A surface that mixes acidic side chains, hydrophobic patches and the exposed backbone of a strand poses a difficult problem: a binder must cover the nonpolar parts without leaving polar groups buried and unpaired. The STAS/SEC14 domain-containing protein from Paraglaciecola presented such a site to a nanobody. All structures and binding outcomes here were computed predictions, not measurements.

Target sequence: MIEHGSFELEITGNVLILRAFDSWNYQTASRWVEETKELASHLKSNPWLCICDLTQWELATPDIHYAVLDLNLWLDENNLRYLAIVHNSALQKAVLQKSHEVFRNVEVEYFSNLDEGYAWLESVSSSLDSKNSKASNHL

Starting nanobody: QVQLAESGGGLVQPGGSLRLSCSASGGLSGLNIVGWYRQAPGKQRELVASILIPVPGSTNYADSVKGRFTISRDNVEKRVYLEMNNLKPEDTAVYYCNALRRGTRYWGQGTQVTVSS

Residues are numbered sequentially along each chain, not by an antibody scheme. In the starting model, binder Ile33, Leu52 and Leu100 lay against a patch that included target Ile11, Leu39 and His42. Binder Ser50 and Ser58 hydrogen-bonded to that histidine, while binder Arg102 and Arg105 paired with target Glu8 and Glu38. Each mutant was compared with its parent, the best design so far.

## Mutant 1

Changing isoleucine 51 to methionine and glycine 103 to asparagine gave a predicted loss of affinity. Binder Ile51 had only grazed target His42, whereas the backbone of Gly103, in CDR3, had hydrogen-bonded to target Arg31. A side chain there may have disturbed that approach, but the mutant could not be placed reliably.

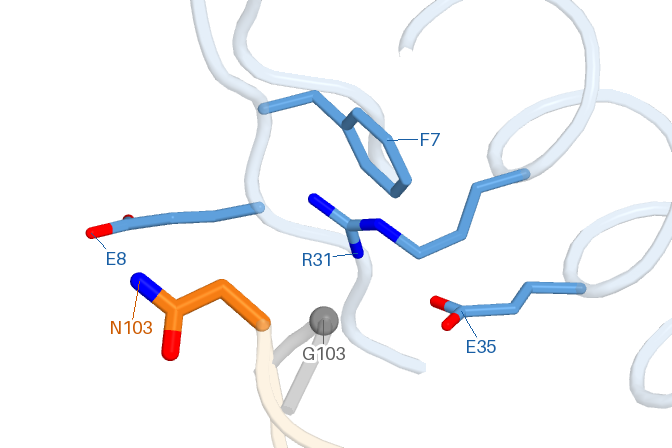
Glycine 103 to asparagine near target Glu8, Arg31 and Glu35, with the old residue gray, the new orange and the target's residues blue. Throughout, dashed lines are the polar contacts of just the one model drawn; only those that persist from model to model count as bonds in the text.

## Mutant 2

Introduced together, isoleucine 51 to aspartate and proline 54 to valine were a setback for predicted binding. The original CDR2 residues had only brushed target His42 and Ile11, respectively. No dependable pose emerged, and the contacts did not explain the loss.

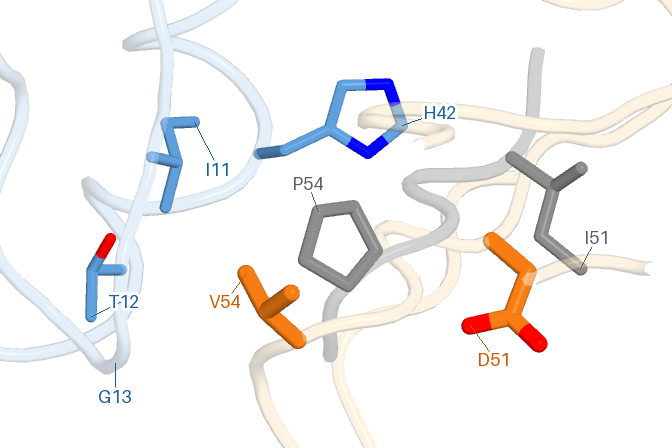
Proline 54 to valine and isoleucine 51 to aspartate, with target Ile11, Gly13 and His42.

## Mutant 3

Modelled next were leucine 52 to tryptophan and proline 54 to aspartate, which appeared to impair binding. Binder Leu52 had rested against target Ile11 and His42. An indole may have been too bulky there, although the pose was uncertain and the new charge could also have contributed.

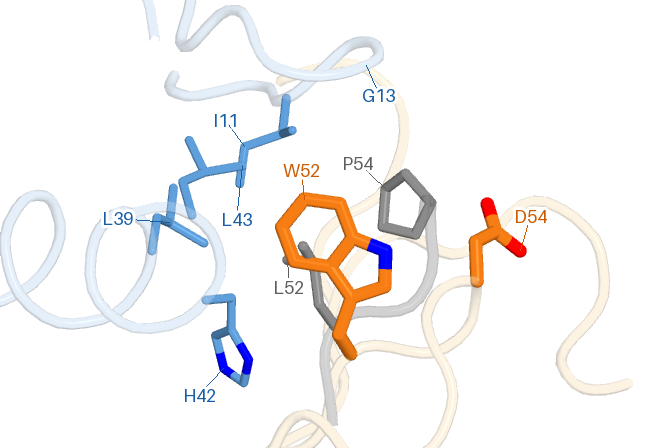
Leucine 52 to tryptophan and proline 54 to aspartate, with target Ile11, Leu39 and His42.

## Mutant 4

With isoleucine 33 changed to leucine, the nanobody was expected to bind less strongly. This CDR1 isoleucine had packed against Glu38, Leu39 and His42 on the target helix, and its isomer yielded no reliable pose. Side-chain branching apparently mattered in this background. The starting design remained the parent.

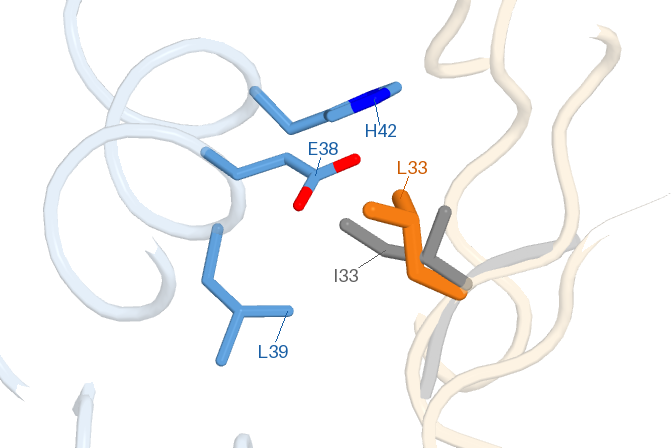
Isoleucine 33 to leucine beside target Glu38, Leu39 and His42.

## Mutant 5

The replacement of threonine 59 by leucine gave a predicted gain in affinity. Both residues scarcely reached target His42, suggesting an indirect effect. Binder Asn32 moved its hydrogen bond from the backbone of target Leu9 to that of Ile11. Binder Leu47 and Arg105 gained packing against the target helix, while Asn32 and Ile33 lost some. This mutant became the parent.

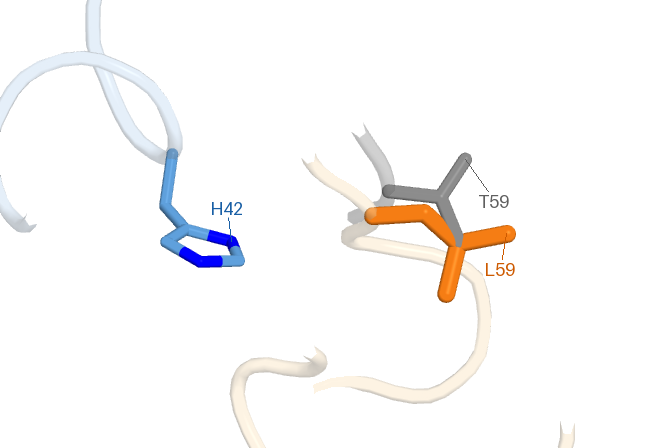
Threonine 59 to leucine near target His42.

## Mutant 6

Introduced into this parent, asparagine 32 to aspartate, isoleucine 33 to leucine, valine 55 to serine and threonine 104 to serine greatly improved predicted binding. Binder Asp32 kept the bond to target Ile11 and packed against target Glu10 despite their like charges. Binder Leu33 reached target Glu38, Leu39 and His42, where the parent's isoleucine had met only Leu39. The two serines made little or no contact.

Binder Gly103 also gained hydrogen bonds to target Arg31 and the Leu9 backbone. No single replacement could be credited, particularly as Leu33 alone had been unfavorable earlier. All four were carried forward.

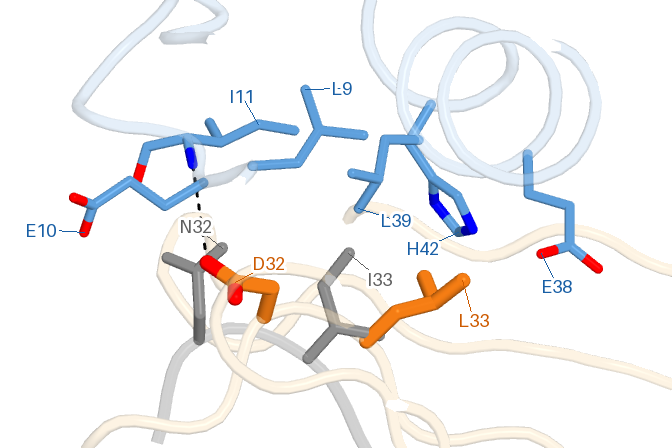
Isoleucine 33 to leucine and asparagine 32 to aspartate, with target Glu10, Ile11, Glu38, Leu39 and His42.

## Mutant 7

Combining aspartate 32 to asparagine, serine 58 to glycine, leucine 59 to threonine and glycine 103 to serine produced a large predicted loss. Binder Asn32 returned to target Leu9, and binder Gly58, lacking a hydroxyl, held target His42 through its backbone alone. Binder Ser103 lost glycine's bonds to target Leu9 and Arg31. Weaker hydrogen bonding by CDR2 and CDR3 was a plausible cause.

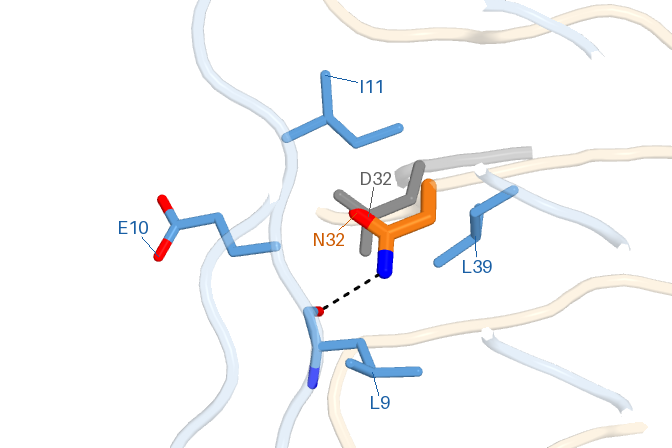
Aspartate 32 to asparagine, with target Leu9, Glu10, Ile11 and Leu39.

## Mutant 8

After the change of leucine 52 to isoleucine, the nanobody was predicted to bind less strongly. The new side chain still met target Ile11 and His42, but the histidine now packed against binder Ser58 and no longer against Leu33. Branching nearer the backbone may have altered the fit around the ring.

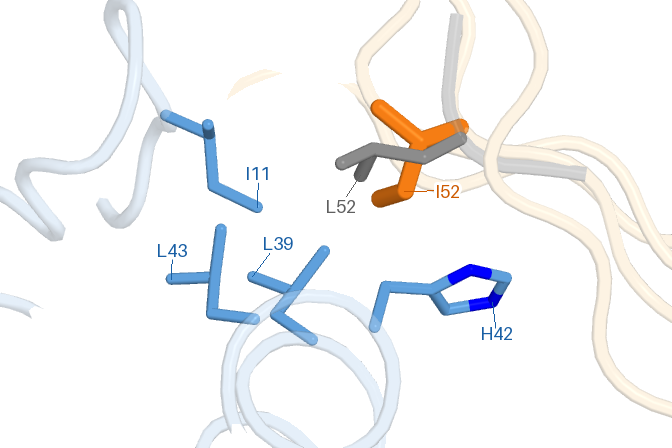
Leucine 52 to isoleucine among target Ile11, Leu39, His42 and Leu43.

## Mutant 9

When modelled, leucine 33 to methionine and arginine 102 to tyrosine appeared to impair binding severely. Binder Leu33 had covered the target helix, while Arg102 had lain against target Glu8 and paired with the Leu9 backbone. Either contact area could have suffered, and no trustworthy pose showed which.

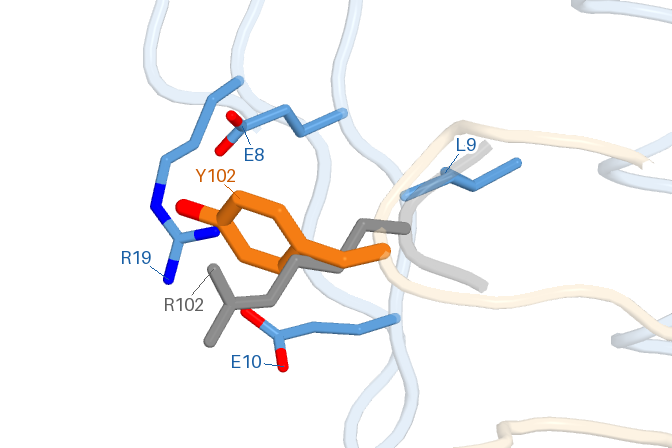
Arginine 102 to tyrosine, overlaid on the parent's pose, near target Glu8, Leu9 and Arg19.

## Mutant 10

Introduced together, leucine 52 to tyrosine and glycine 103 to arginine were a major setback for predicted binding. Binder Tyr52 retained leucine's partners, but Arg103 lost glycine's backbone bonds and approached target Arg19, where like charges could repel. The nanobody shifted, bringing its framework against target Glu34 and Glu38.

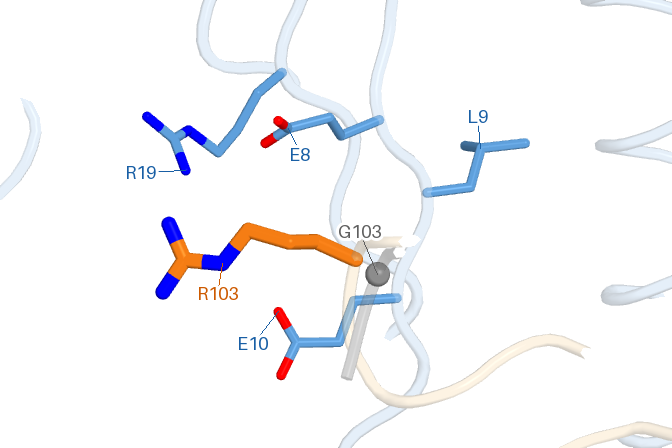
Glycine 103 to arginine near target Glu8 and Arg19, with the parent overlaid on the new pose.

## Mutant 11

Modelled alone, glycine 103 to histidine appeared to weaken binding greatly. The histidine lay against target Glu8, without the bonds to target Leu9 and Arg31. As the pose shifted, binder Leu52 left target Ile11 and binder Leu100 left target Glu35. This single replacement suggested that the loop needed glycine's small size or flexibility to approach the strand.

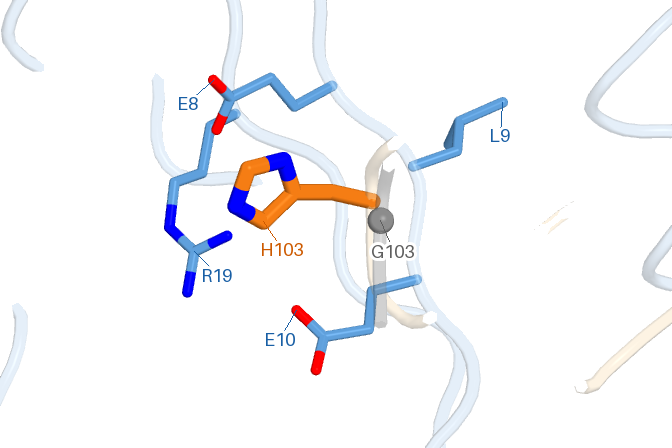
Glycine 103 to histidine near target Glu8 and Leu9, with the parent overlaid on the new pose.

## Mutant 12

Given aspartate 32 to histidine, serine 50 to arginine, leucine 100 to methionine and glycine 103 to asparagine, the nanobody was expected to bind far less strongly. It moved to another surface, where binder Arg50 paired with target Asp70 and Glu77, and binder His32 met target Tyr66. These new contacts apparently did not compensate for leaving the original site.

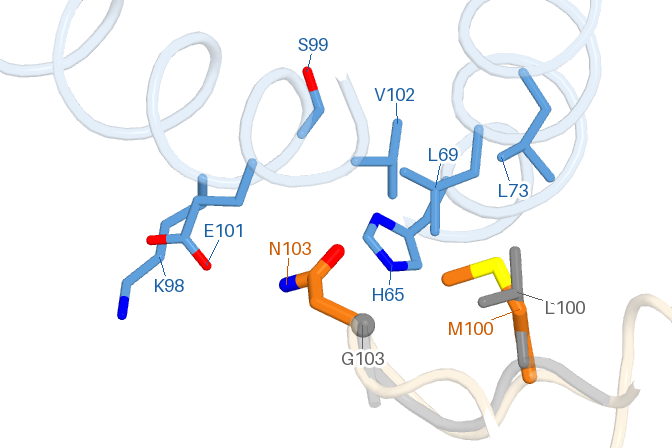
Glycine 103 to asparagine and leucine 100 to methionine near target His65, Leu69 and Leu73, with the parent overlaid on the new pose.

## Mutant 13

Serine 50 to leucine, isoleucine 51 to threonine, proline 54 to methionine and serine 58 to threonine together brought a steep fall in predicted affinity. Both binder serines had hydrogen-bonded to target His42, which a leucine side chain cannot do. Disruption there was plausible, but the pose was unresolved.

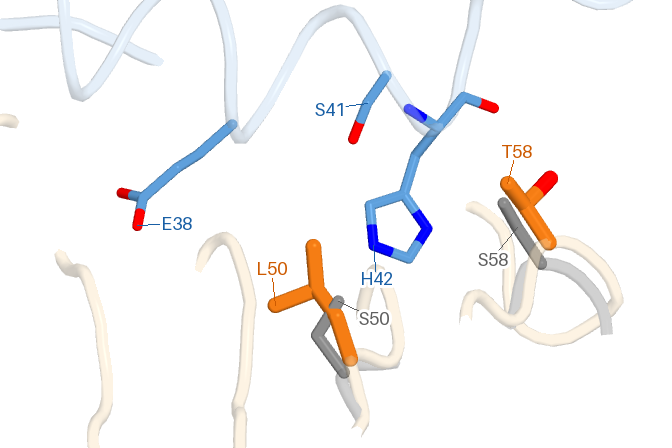
Serine 58 to threonine and serine 50 to leucine, overlaid on the parent's pose, with target Glu38, Ser41 and His42.

## Mutant 14

Introduced by itself, serine 50 to alanine was a severe setback for predicted binding. It removed only the hydroxyl that had bonded to target His42, yet no convincing pose remained. That hydrogen bond probably helped to anchor the nanobody.

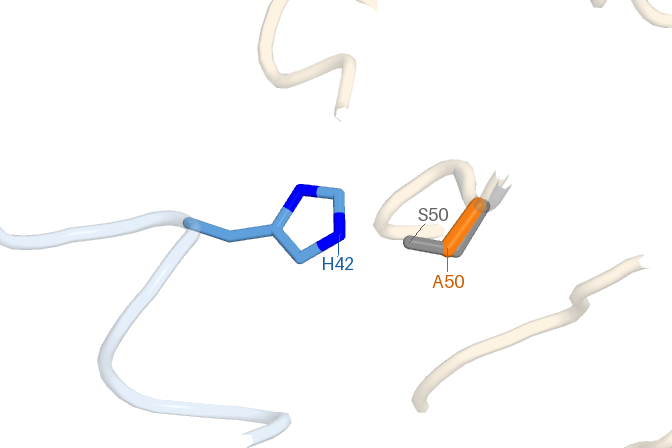
Serine 50 to alanine, overlaid on the parent's pose, beside target His42.

## Mutant 15

The replacement modelled here, serine 50 to asparagine, appeared to impair binding greatly. The amide bonded to target Glu38 and His42, but binder Ser58 lost its bond to that histidine's backbone. Taken with the alanine result, this suggested that position 50 had to be both polar and small.

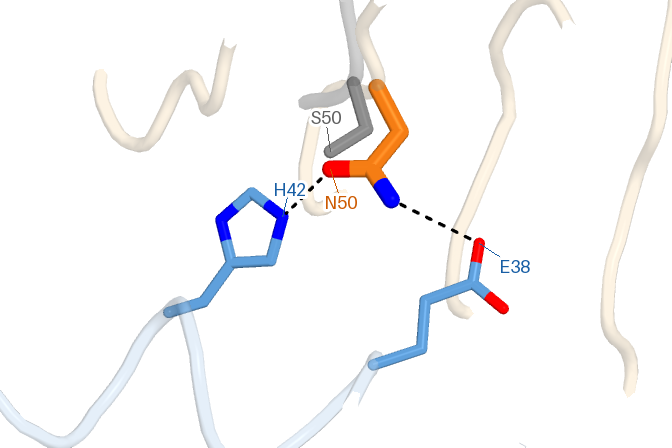
Serine 50 to asparagine, with target Glu38 and His42.

## Mutant 16

With proline 54 to threonine, leucine 100 to isoleucine, arginine 102 to lysine and glycine 103 to serine, the nanobody was predicted to bind much more weakly. The three CDR3 residues had bridged the target's helix and strand, and the mutant had no reliable placement. Losing Gly103 was a likely contributor, though not isolated here. Mutant 6 remained the parent.

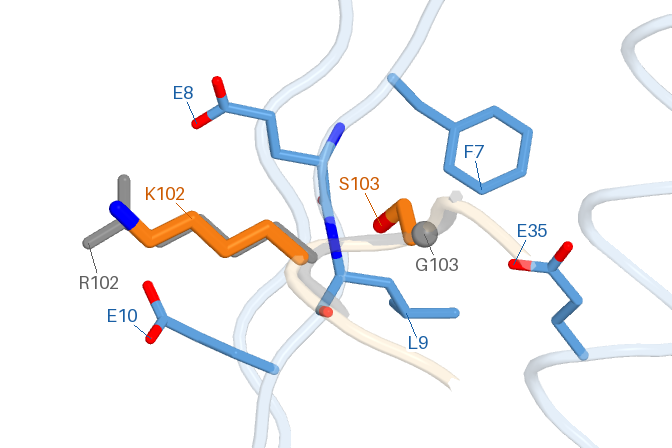
Glycine 103 to serine and arginine 102 to lysine, overlaid on the parent's pose, near target Glu8, Leu9 and Glu35.

## Mutant 17

Changing proline 54 to serine and leucine 59 to asparagine gave a predicted gain in affinity. Proline, which cannot donate a hydrogen bond, had only skimmed target Ile11, whereas serine bonded to its backbone. Neighboring binder Ser55 gained packing and a hydrogen bond with target Gly13, and binder Ser58 exchanged a side-chain bond to target His42 for one between backbones. Binder Asn59 remained peripheral, so the contacts pointed to Ser54 without proving it responsible. Both replacements were kept.

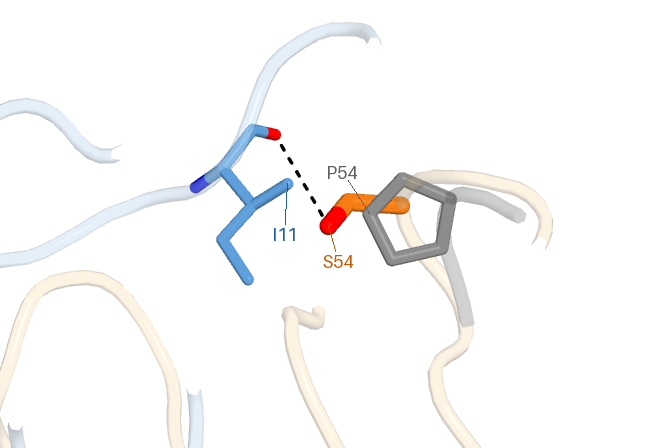
Proline 54 to serine beside target Ile11.

## What the predictions favored

Mutant 17 was the best design overall, with predicted binding far better than at the start. It differed from the starting nanobody by Asp32, Leu33, Ser54, Ser55, Asn59 and Ser104.

Final sequence: QVQLAESGGGLVQPGGSLRLSCSASGGLSGLDLVGWYRQAPGKQRELVASILISSPGSNNYADSVKGRFTISRDNVEKRVYLEMNNLKPEDTAVYYCNALRRGSRYWGQGTQVTVSS

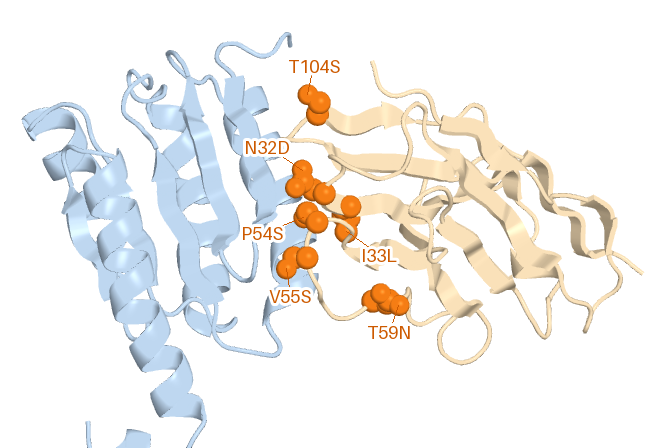
The whole final complex, with the target pale blue, the binder pale orange and side chains that differ from the start as orange spheres.

The predictions favored a binder that surrounded target His42 with compact hydrogen-bonding partners, most clearly Ser50, accompanied by Ser58 and Asn60. Binder leucines at 33, 52 and 100 covered the patch around target Ile11 and Leu39, although Leu33 was favored only alongside other replacements. Binder Asp32, Ser54, Ser55, Arg102 and Gly103 bonded to the target backbone between Leu9 and Gly13, while binder Arg102 and Arg105 supplied positive charge for target Glu8 and Glu38.

The changes to avoid were removing or enlarging the polar group at binder position 50, placing a beta-branched or possibly an aromatic residue at 52, and adding a side chain at 103, where every mutant lacking glycine was predicted to bind more weakly.